Student: The target is a D-alanyl-D-alanine carboxypeptidase family protein from Bacteria, possibly one domain of it. Its sequence: MPVQRNARLLVLVGPAADDGKPVWLNPSAASAWRRMVAAAARDGISLLPISGYRSVARQARLIRRKLTAGQAIADILQLIAAPGCSEHHTGRAIDIGSPDDCELDEDFAKAAEFHWLKKHAVRFGYRMSYPRKNAHGIGYEPWHWCWHR
Student: The binder is a 68-residue minibinder, and this starting design is the first parent sequence: SREERLRRLKNYAHRLGFVIAYFIKLYKENMAKAGNPKHAAMAKNLKKLIKMIIKDYEKTLRKIKALQ

Structure prediction before any mutation:
């Protein structure tokens, strides 16, 4: 996995659909996200933001807290990235939900929103980073989409 | 498959390395301020966690070697 560095500039793209906390992306990814959401809305598809930018320090704090609470490191790293290993550090990656599924699980792949993304997201520069059998050895993440110039 | 297991183990070892490196960074920062009891306690906690993760890292390296 390549080193992922913190974004220098961030733009708010809305409250998270699950908990209402702010979701941030870098400026180019935010512009592309907004255009994609508008295009999806015209097709009757609601793309809901769940999570965007995550600082390296935030990931480290989360892992330390889970370890201190007694969770095994192997189990933690199945679910969250190591500090410096997440595309979310760059502000280009967004976790996407649907009105029927904001849990960030494989059931998102059954949603109309996922099928729309599979067909149309590339037009906006967004690609799914971790499809089944991806080259990174990371589990399938149908909710995780990353903007590329 | 054996190739898939090896790839997953190497990726896991790589990710453990990032956690270890960052926790060592935090450990050093807190040790520099250890005159404050909160920083001393954090350094002690980080040292314990670093030791535990290093054991997992070494175990993972042995598994990799055994599959090669």
């Amino acid at each position: 996995m390549p080193v992922q560095r913190n974004a220098r500039l961030l733009v708010l793209v809305g409250p998270a659909a699950d908990d209402g906390k702010p979701v941030w992306l870098n400026p180019s990814a935010a512009s592309a996200w907004r255009r994609m959401v508008a295009a999806a809305a015209r097709d009757g598809i609601s793309l809901l933001p769940i999570s965007g930018y995550r600082s390296v320090a935030r990931q480290a704090r989360l892992i330390r807290r889970k370890l201190t609470a007694g969770q095994a490191i192997a189990d933690i790293l199945q679910l969250i990235a190591a500090p410096g290993c997440s595309e979310h550090h760059t502000g280009r990656a967004i976790d996407i939900g649907s009105p029927d599924d904001c849990e960030l699980d494989e059931d998102f792949a059954k949603a109309a929103e996922f099928h729309w993304l599979k067909k149309h997201a590339v037009r906006f520069g967004y690609r799914m980073s971790y499809p089944r059998k991806n080259a990174h050895g990371i589990g399938y993440e149908p909710w995780h989409w990353c903007w590329h110039r | 498959s054996r190739e898939e297991r090896l790839r997953r183990l190497k990726n896991y070892a790589h990710r453990l390395g990032f956690v270890i490196a960052y926790f060592i960074k935090l450990y050093k920062e807190n040790m520099a301020k250890a005159g404050n009891p909160k920083h001393a306690a954090m350094a002690k906690n980080l040292k314990k966690l670093i030791k535990m993760i290093i054991k997992d890292y070494e175990k993972t390296l042995r598994k990799i070697k055994a599959l090669q």
Tutor: Both the structures and the changes in binding discussed here are computed predictions; nothing has been measured. A mutant that outranks the parent sequence becomes the new parent.

Student: Y22 is in the binder's helix 1. Does Y22→L help or hurt?
Tutor: Hurts, by prediction, and badly. In the parent sequence, Y22 lies against the target's V56, A60 and P83. With L22, the model no longer settles on a reliable placement, so there are no new contacts to read. Leucine is greasy too, so the likely problem is the loss of the broad aromatic ring. The parent is unchanged.

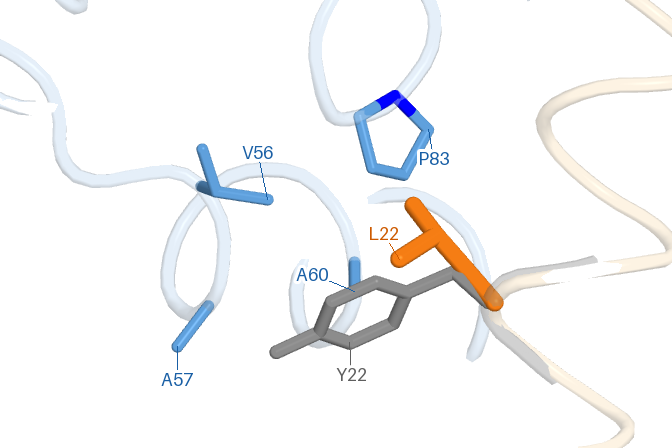
Close-up of Y22→L laid onto the earlier pose, with the old side chain gray, the new one orange and the target's V56, A57, A60 and P83 blue. Each close-up shows one of several predicted models, with close polar atoms joined by dashes; the description keeps to bonds found in a majority of the models.

Student: Next, L49 in helix 2 of the binder. For my report I need a short answer: what is the expected effect of L49→F on binding?
Tutor: Expected to enhance binding. L49 touches only the target's L67, while F49 reaches R64, L67 and T68. Elsewhere, the binder's I53 gains contact with the target's I73, and Y12 loses L77. A plausible reason is that the larger aromatic side chain covers more of this helical surface. F49 goes into the parent sequence.

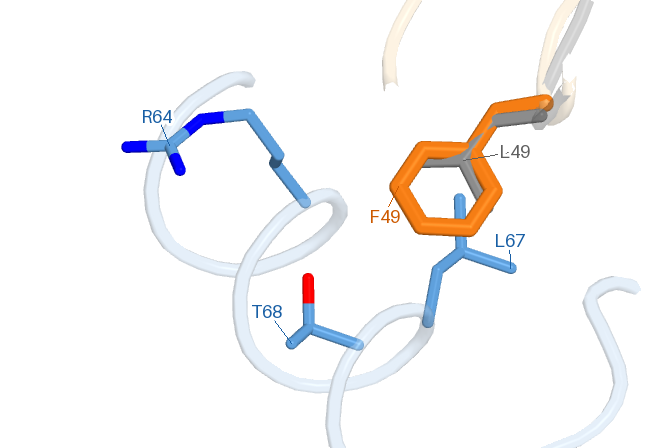
Close-up of L49→F with the target's R64, L67 and T68.

Student: R15 is in helix 1. Would R15→H leave the binder binding the target any differently from the parent sequence?
Tutor: Yes, much more weakly, according to the model. R15 hydrogen-bonds to the backbone of the target's L77. With H15 no dependable pose is found, so that bond can't be counted on. Histidine swaps a long, flexible chain for a shorter, stiffer one, which may be why it fails here. R15 stays in the parent.

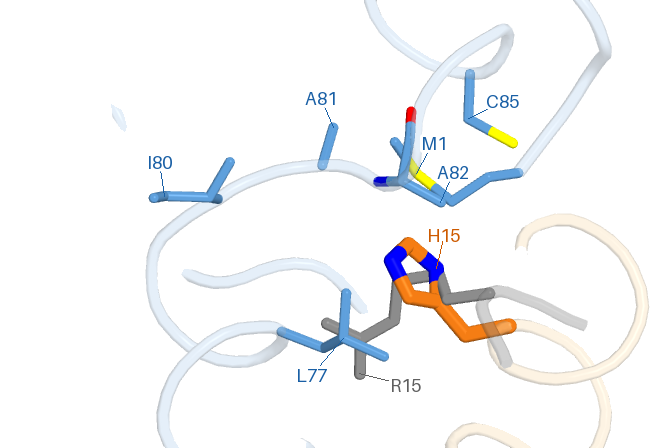
Close-up of R15→H with the target's M1, L77, I80, A81, A82 and C85.

Student: Back to position 22, this time with a charge. What consequence does Y22→K have for the binding of the binder to the target?
Tutor: Binding is predicted to become far weaker. The tyrosine's neighbors on the target, V56, A60 and P83, are all nonpolar, and with K22 the model again can't place the binder with confidence. A positive charge probably has little to gain among such residues. Y22 remains.

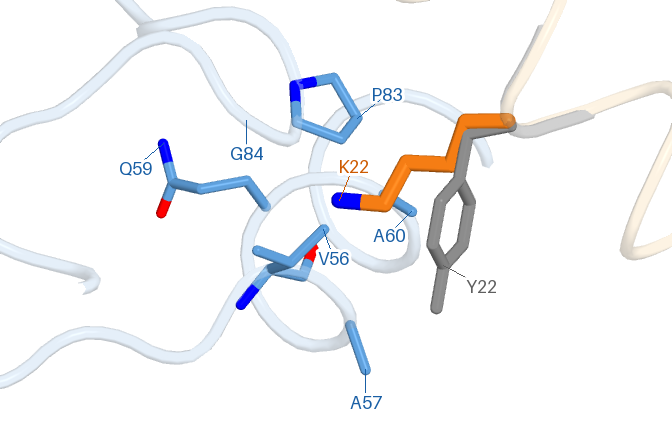
Close-up of Y22→K laid onto the earlier pose, with the target's V56, A57, Q59, A60, P83 and G84.

Student: Now four mutations at once, all in helix 1: H14→K, R15→E, F18→K and V19→S. Does this mutant help or hurt?
Tutor: Hurts, and by a wide margin in the predictions. The binder takes up a different pose. H14 had a hydrogen bond to the backbone of the target's M1, but K14 holds nothing steadily. F18 lay against V3, G84 and C85, but K18 only grazes R64. V19 gives up I63, L77 and A82, and S19 hydrogen-bonds to R64. E15 trades its bond to L77 for contact with A57 and a salt bridge to R64. That new salt bridge evidently doesn't make up for the lost nonpolar contact, though the four changes can't be separated. None is kept.

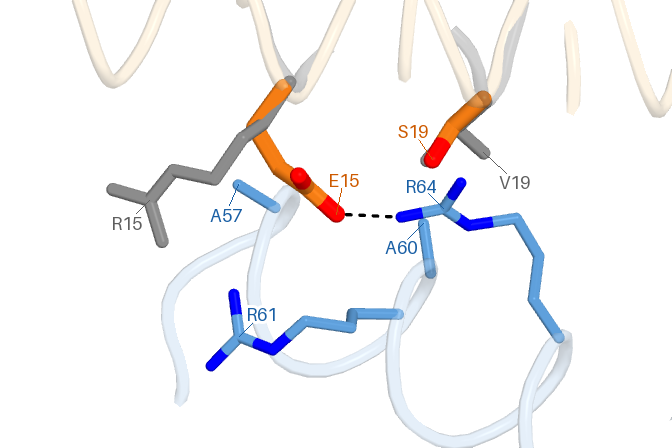
Close-up of V19→S and R15→E, with the old binder laid onto the new pose and the target's A57, A60, R61 and R64.

Student: Position 49 again, now phenylalanine in the parent sequence. What is the expected effect of F49→V on binding?
Tutor: Expected to diminish binding. V49 keeps L67 but loses R64 and T68, and the binder's I53 lets go of I73. There are gains: Y12 hydrogen-bonds to the backbone of A74, and N45 to R64 and T68. They don't rescue the ranking, perhaps because valine is too small to cover what phenylalanine covered. F49 stays.

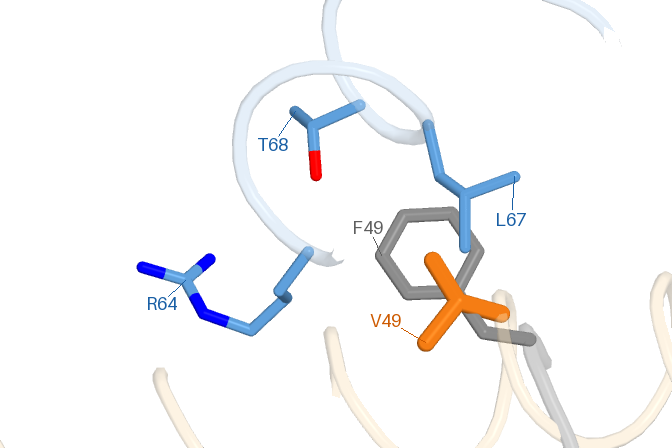
Close-up of F49→V with the target's R64, L67 and T68.

Student: Another group: Y12→L and F23→Y in helix 1, with L46→A and F49→I in helix 2. Would this mutant leave the binder binding the target any differently from the parent sequence?
Tutor: Yes, far more weakly, as modelled. In the parent, Y12 rests on the target's A74, F23 on R64 and L67, F49 on R64, L67 and T68, and L46 has only slight contact with R64. With all four replaced, no trustworthy pose emerges. Three of the four side chains become smaller, which may cost contact area, but no single change can be blamed. The parent carries on as it was.

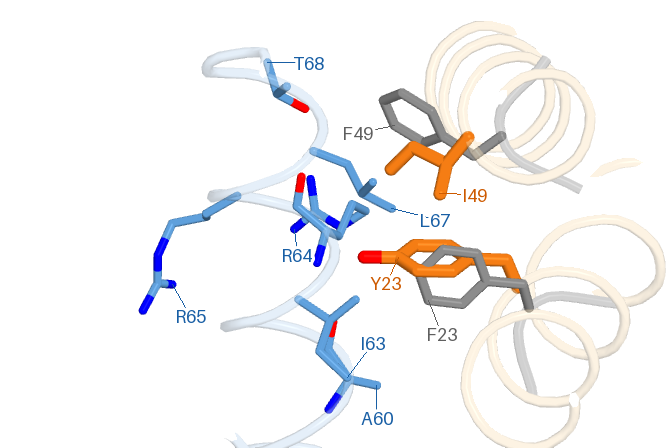
Close-up of F23→Y and F49→I laid onto the earlier pose, with the target's A60, I63, R64, R65, L67 and T68.

Student: Position 15 once more. What consequence does R15→Q have for the binding of the binder to the target?
Tutor: Binding is predicted to become stronger. R15's hydrogen bond to the backbone of L77 is replaced by one from Q15 to the backbone of A82, and Q15 also rests against A82 and C85. Nearby, R7 meets A135, N11 meets G137 and Y12 regains L77, while V19 loses L77. Glutamine is flexible, uncharged and still able to hydrogen-bond, which probably suits this loop. Q15 joins the parent sequence.

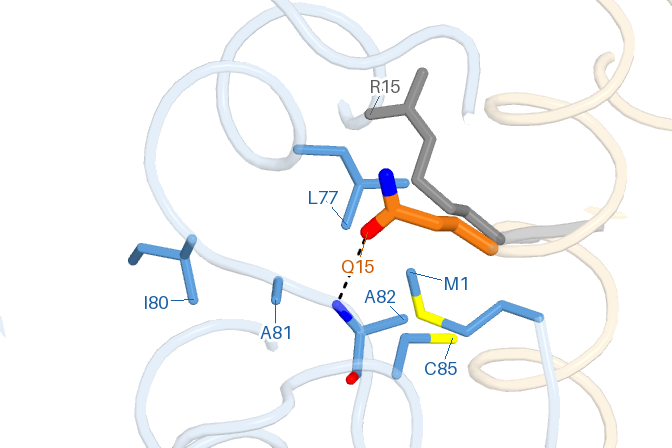
Close-up of R15→Q with the target's M1, L77, I80, A81, A82 and C85.

Student: F18 is on the same helix. Does F18→M help or hurt?
Tutor: Hurts, with a large predicted loss. F18 lies against the target's V3, G84 and C85, whereas M18 keeps no steady contact with the target. Methionine is nonpolar as well, so polarity can't be the reason; losing the aromatic ring might be, but the contacts don't settle it. F18 is retained.

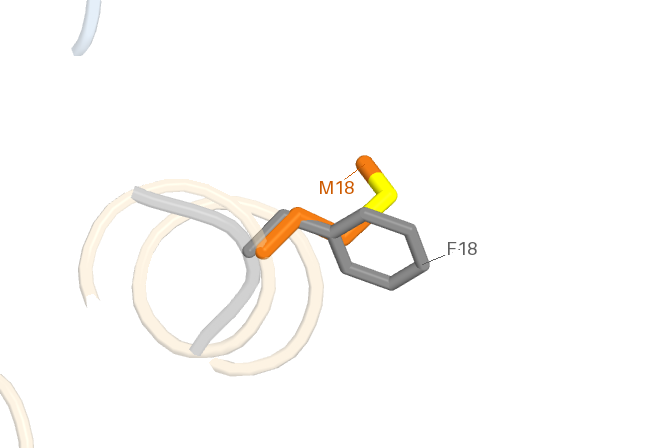
Close-up of F18→M, with the old binder laid onto the new pose and no target residue close enough to be drawn.

Student: And H14, one turn earlier in helix 1: what is the expected effect of H14→Y on binding?
Tutor: Expected to diminish binding. That is surprising from the contacts alone. Y14 keeps the hydrogen bond to the backbone of M1 and its contact with M1, and adds C85. Y12 gains a hydrogen bond to the backbone of A74, and V19 regains L77. The only listed loss is N11's contact with G137, so the contacts don't really explain the result. H14 stays for now.

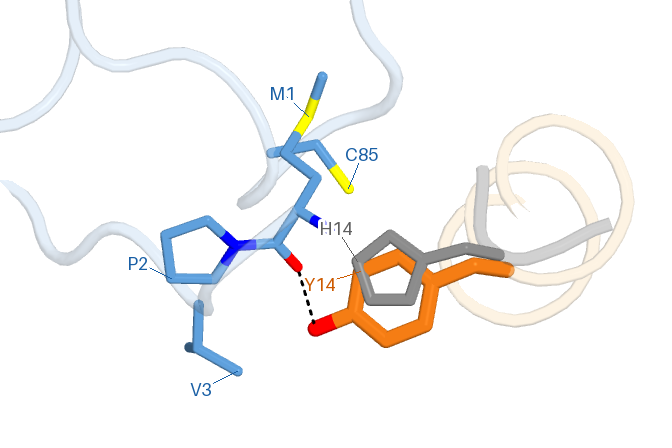
Close-up of H14→Y with the target's M1, P2, V3 and C85.

Student: What if those two mutations come together, H14→Y and F18→M, along with M42→N and D56→E in helix 2? Would that mutant leave the binder binding the target any differently from the parent sequence?
Tutor: Yes, more strongly, by prediction. Y14 again holds M1 and touches C85. This time M18 keeps all three of F18's partners: V3, G84 and C85. M42's greasy contact with R64 becomes a hydrogen bond from N42, and N45 and L46 also engage R64. E56 rests firmly on I73, where D56 made only slight contact. Y14 and M18 each lose when tried alone, so the benefit seems to depend on the combination, and no single mutation can claim it. All four enter the parent sequence.

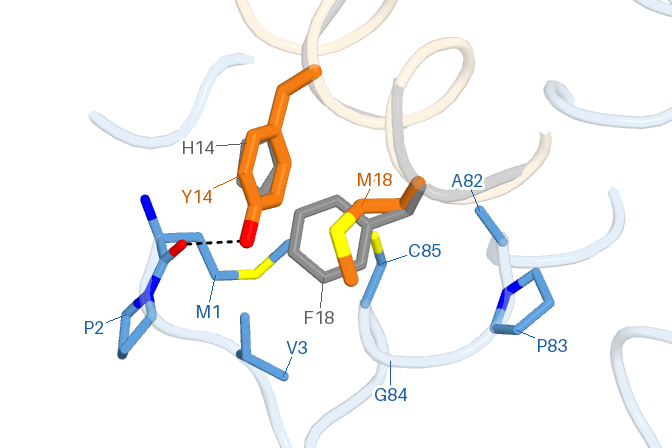
Close-up of F18→M and H14→Y with the target's M1, P2, V3, A82, P83, G84 and C85.

Student: With that parent, what consequence does F49→Y have for the binding of the binder to the target?
Tutor: None to speak of; predicted binding is about the same. Y49 still lies against L67 and adds hydrogen bonds to the backbone of L67 and T68, but N45 loses its hydrogen bond to R64. The gain and the loss may roughly cancel, since the two aromatic side chains are so alike in size. F49 is kept.

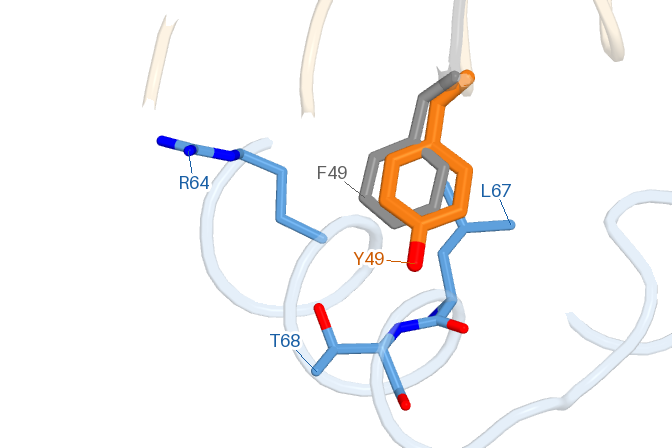
Close-up of F49→Y with the target's R64, L67 and T68.

Student: N45 is close by in helix 2. Does N45→L help or hurt?
Tutor: Neither, as far as the model can tell. N45's hydrogen bond to R64 disappears, and L45 only brushes T68. Leucine can't hydrogen-bond through its side chain, but N42 also bonds to R64, which might soften the loss. The parent sequence keeps N45.

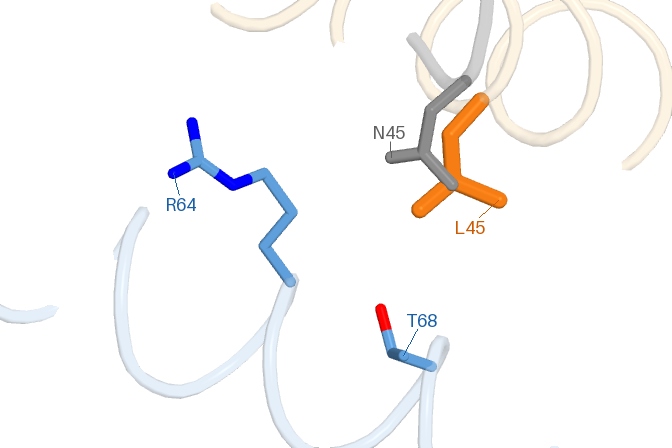
Close-up of N45→L with the target's R64 and T68.

Student: Position 22 again, with a different positive charge: what is the expected effect of Y22→R on binding?
Tutor: Expected to diminish binding severely. The tyrosine still sits against V56, A60 and P83, and R22 leaves the model without a believable pose. As with lysine, a charge seems a poor match for these nonpolar neighbors. Y22 stays.

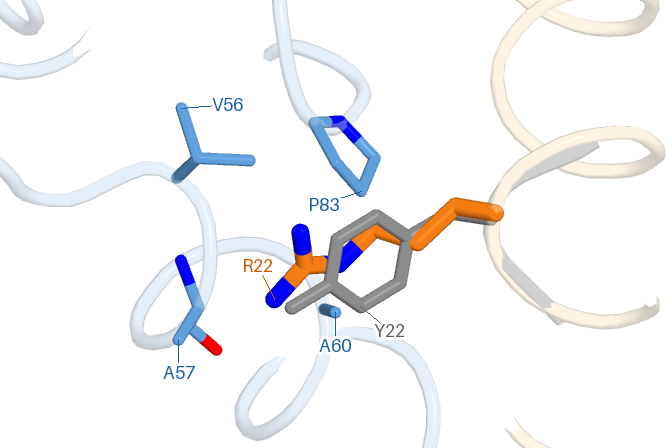
Close-up of Y22→R laid onto the earlier pose, with the target's V56, A57, A60 and P83.

Student: Four larger aromatics in helix 1, then: N11→Y, Q15→W, L16→W and F23→W. Would this mutant leave the binder binding the target any differently from the parent sequence?
Tutor: Yes, far more weakly, in the predictions. The parent has N11 on G137, Q15 bonded to the backbone of A82 and resting on A82 and C85, L16 on I73 and L77, and F23 on R64 and L67. No reliable placement survives the change. So much added bulk may simply not fit, though which residue is at fault can't be told. The parent is untouched.

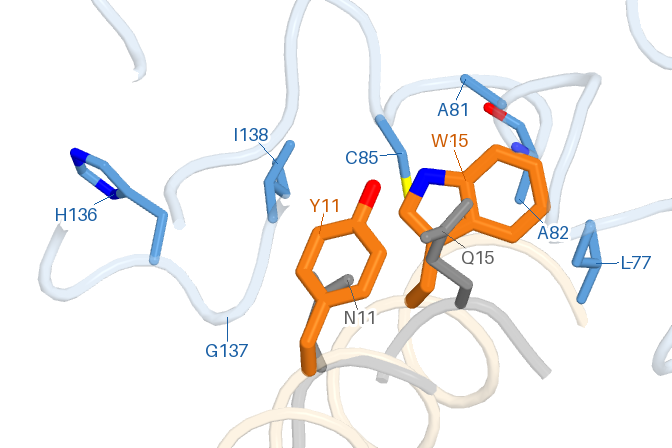
Close-up of Q15→W and N11→Y laid onto the earlier pose, with the target's L77, A81, A82, C85, H136, G137 and I138.

Student: A mixed set: E4→R and F23→L in helix 1, F49→Y and E56→D in helix 2. What consequence does this mutant have for the binding of the binder to the target?
Tutor: Binding is predicted to become much weaker, again with no pose to rely on. E4 has no steady contact to lose. F23 covers R64 and L67, F49 covers L67, and E56 rests on I73. Since F49→Y alone changes little, suspicion falls on the other mutations or on the combination; losing the ring at 23 is one candidate, but it is not isolated. None is adopted.

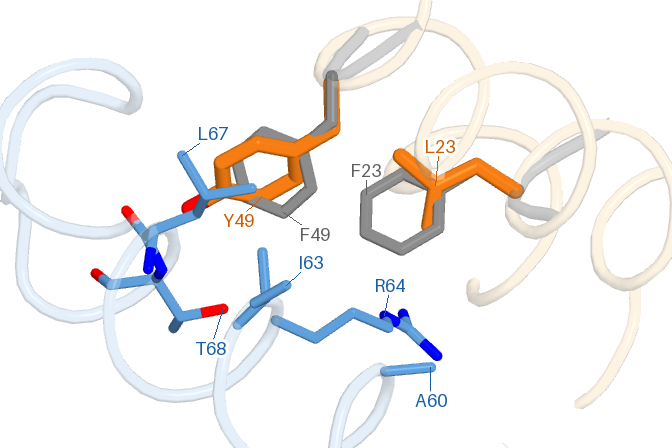
Close-up of F49→Y and F23→L laid onto the earlier pose, with the target's A60, I63, R64, L67 and T68.

Student: And Q15→R with M18→R in helix 1, plus N42→M and F49→L in helix 2: does this mutant help or hurt?
Tutor: Hurts, and heavily, by prediction. R15 returns to the backbone of L77 and touches L77 and A82. R18 hydrogen-bonds to the backbone of P83 but gives up V3, G84 and C85. M42 touches R64 without the hydrogen bond, and L49 still meets L67. R7, N11 and V19 lose A135, G137 and A82. A charge at 18 in place of a greasy side chain may be part of the trouble, but the four mutations arrive together. The parent sequence stands.

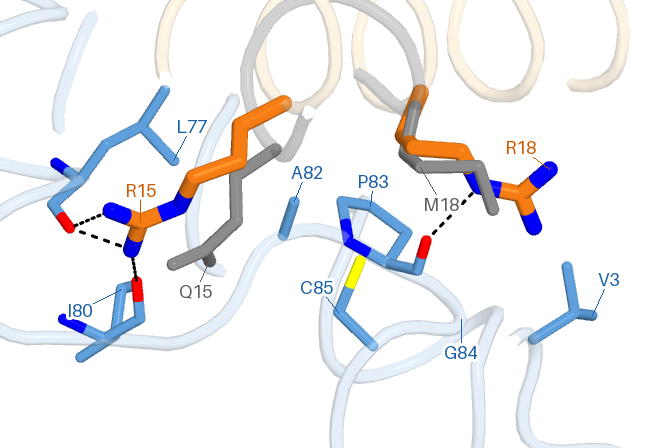
Close-up of Q15→R and M18→R with the target's V3, L77, I80, A82, P83, G84 and C85.

Student: Which sequence is the overall best, then?
Tutor: The parent that came out of the H14→Y, F18→M, M42→N and D56→E mutant, which also carries L49→F and R15→Q. It is predicted to bind far better than the starting design: SREERLRRLKNYAYQLGMVIAYFIKLYKENMAKAGNPKHAANAKNLKKFIKMIIKEYEKTLRKIKALQ

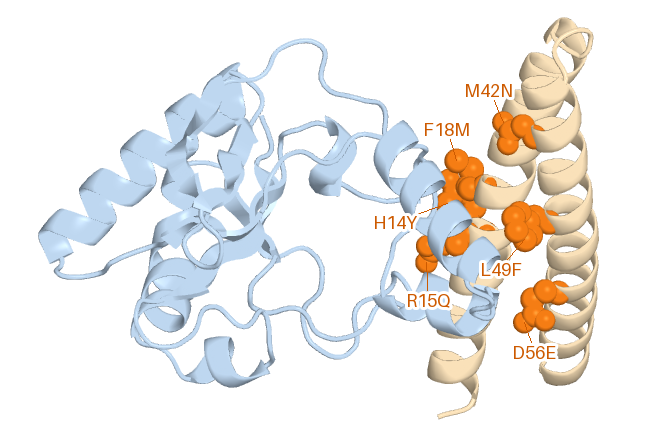
The whole final complex, with the target pale blue, the binder pale orange and the side chains that differ from the start shown as orange spheres.

Student: What does this target want from a binder?
Tutor: The predictions favor a mostly greasy helix 1, supported by helix 2. The clearest need is tyrosine at 22, against the target's V56, A60 and P83: leucine, lysine and arginine all fail there. Position 49 favors a large aromatic over L67; phenylalanine beats leucine and valine, and tyrosine does about as well. Position 15 favors glutamine, flexible and neutral, at A82 and C85; histidine fails alone, and glutamate, tryptophan and a return to arginine appear only in losing groups.

Position 18 needs a nonpolar side chain against V3, G84 and C85. Phenylalanine serves, methionine works only alongside its partner mutations, and the charged versions lose, though always in company. Tyrosine at 14, asparagine at 42 and glutamate at 56 are favored as a set, not proven one by one. A hydrogen bond from 45 to R64 looks optional. F23, Y12 and L16 cover R64, L67, I73, A74 and L77, and every group that alters them loses, so keeping them is the cautious choice. Above all, avoid putting charges into the nonpolar patches, and don't assume that an extra contact means stronger predicted binding.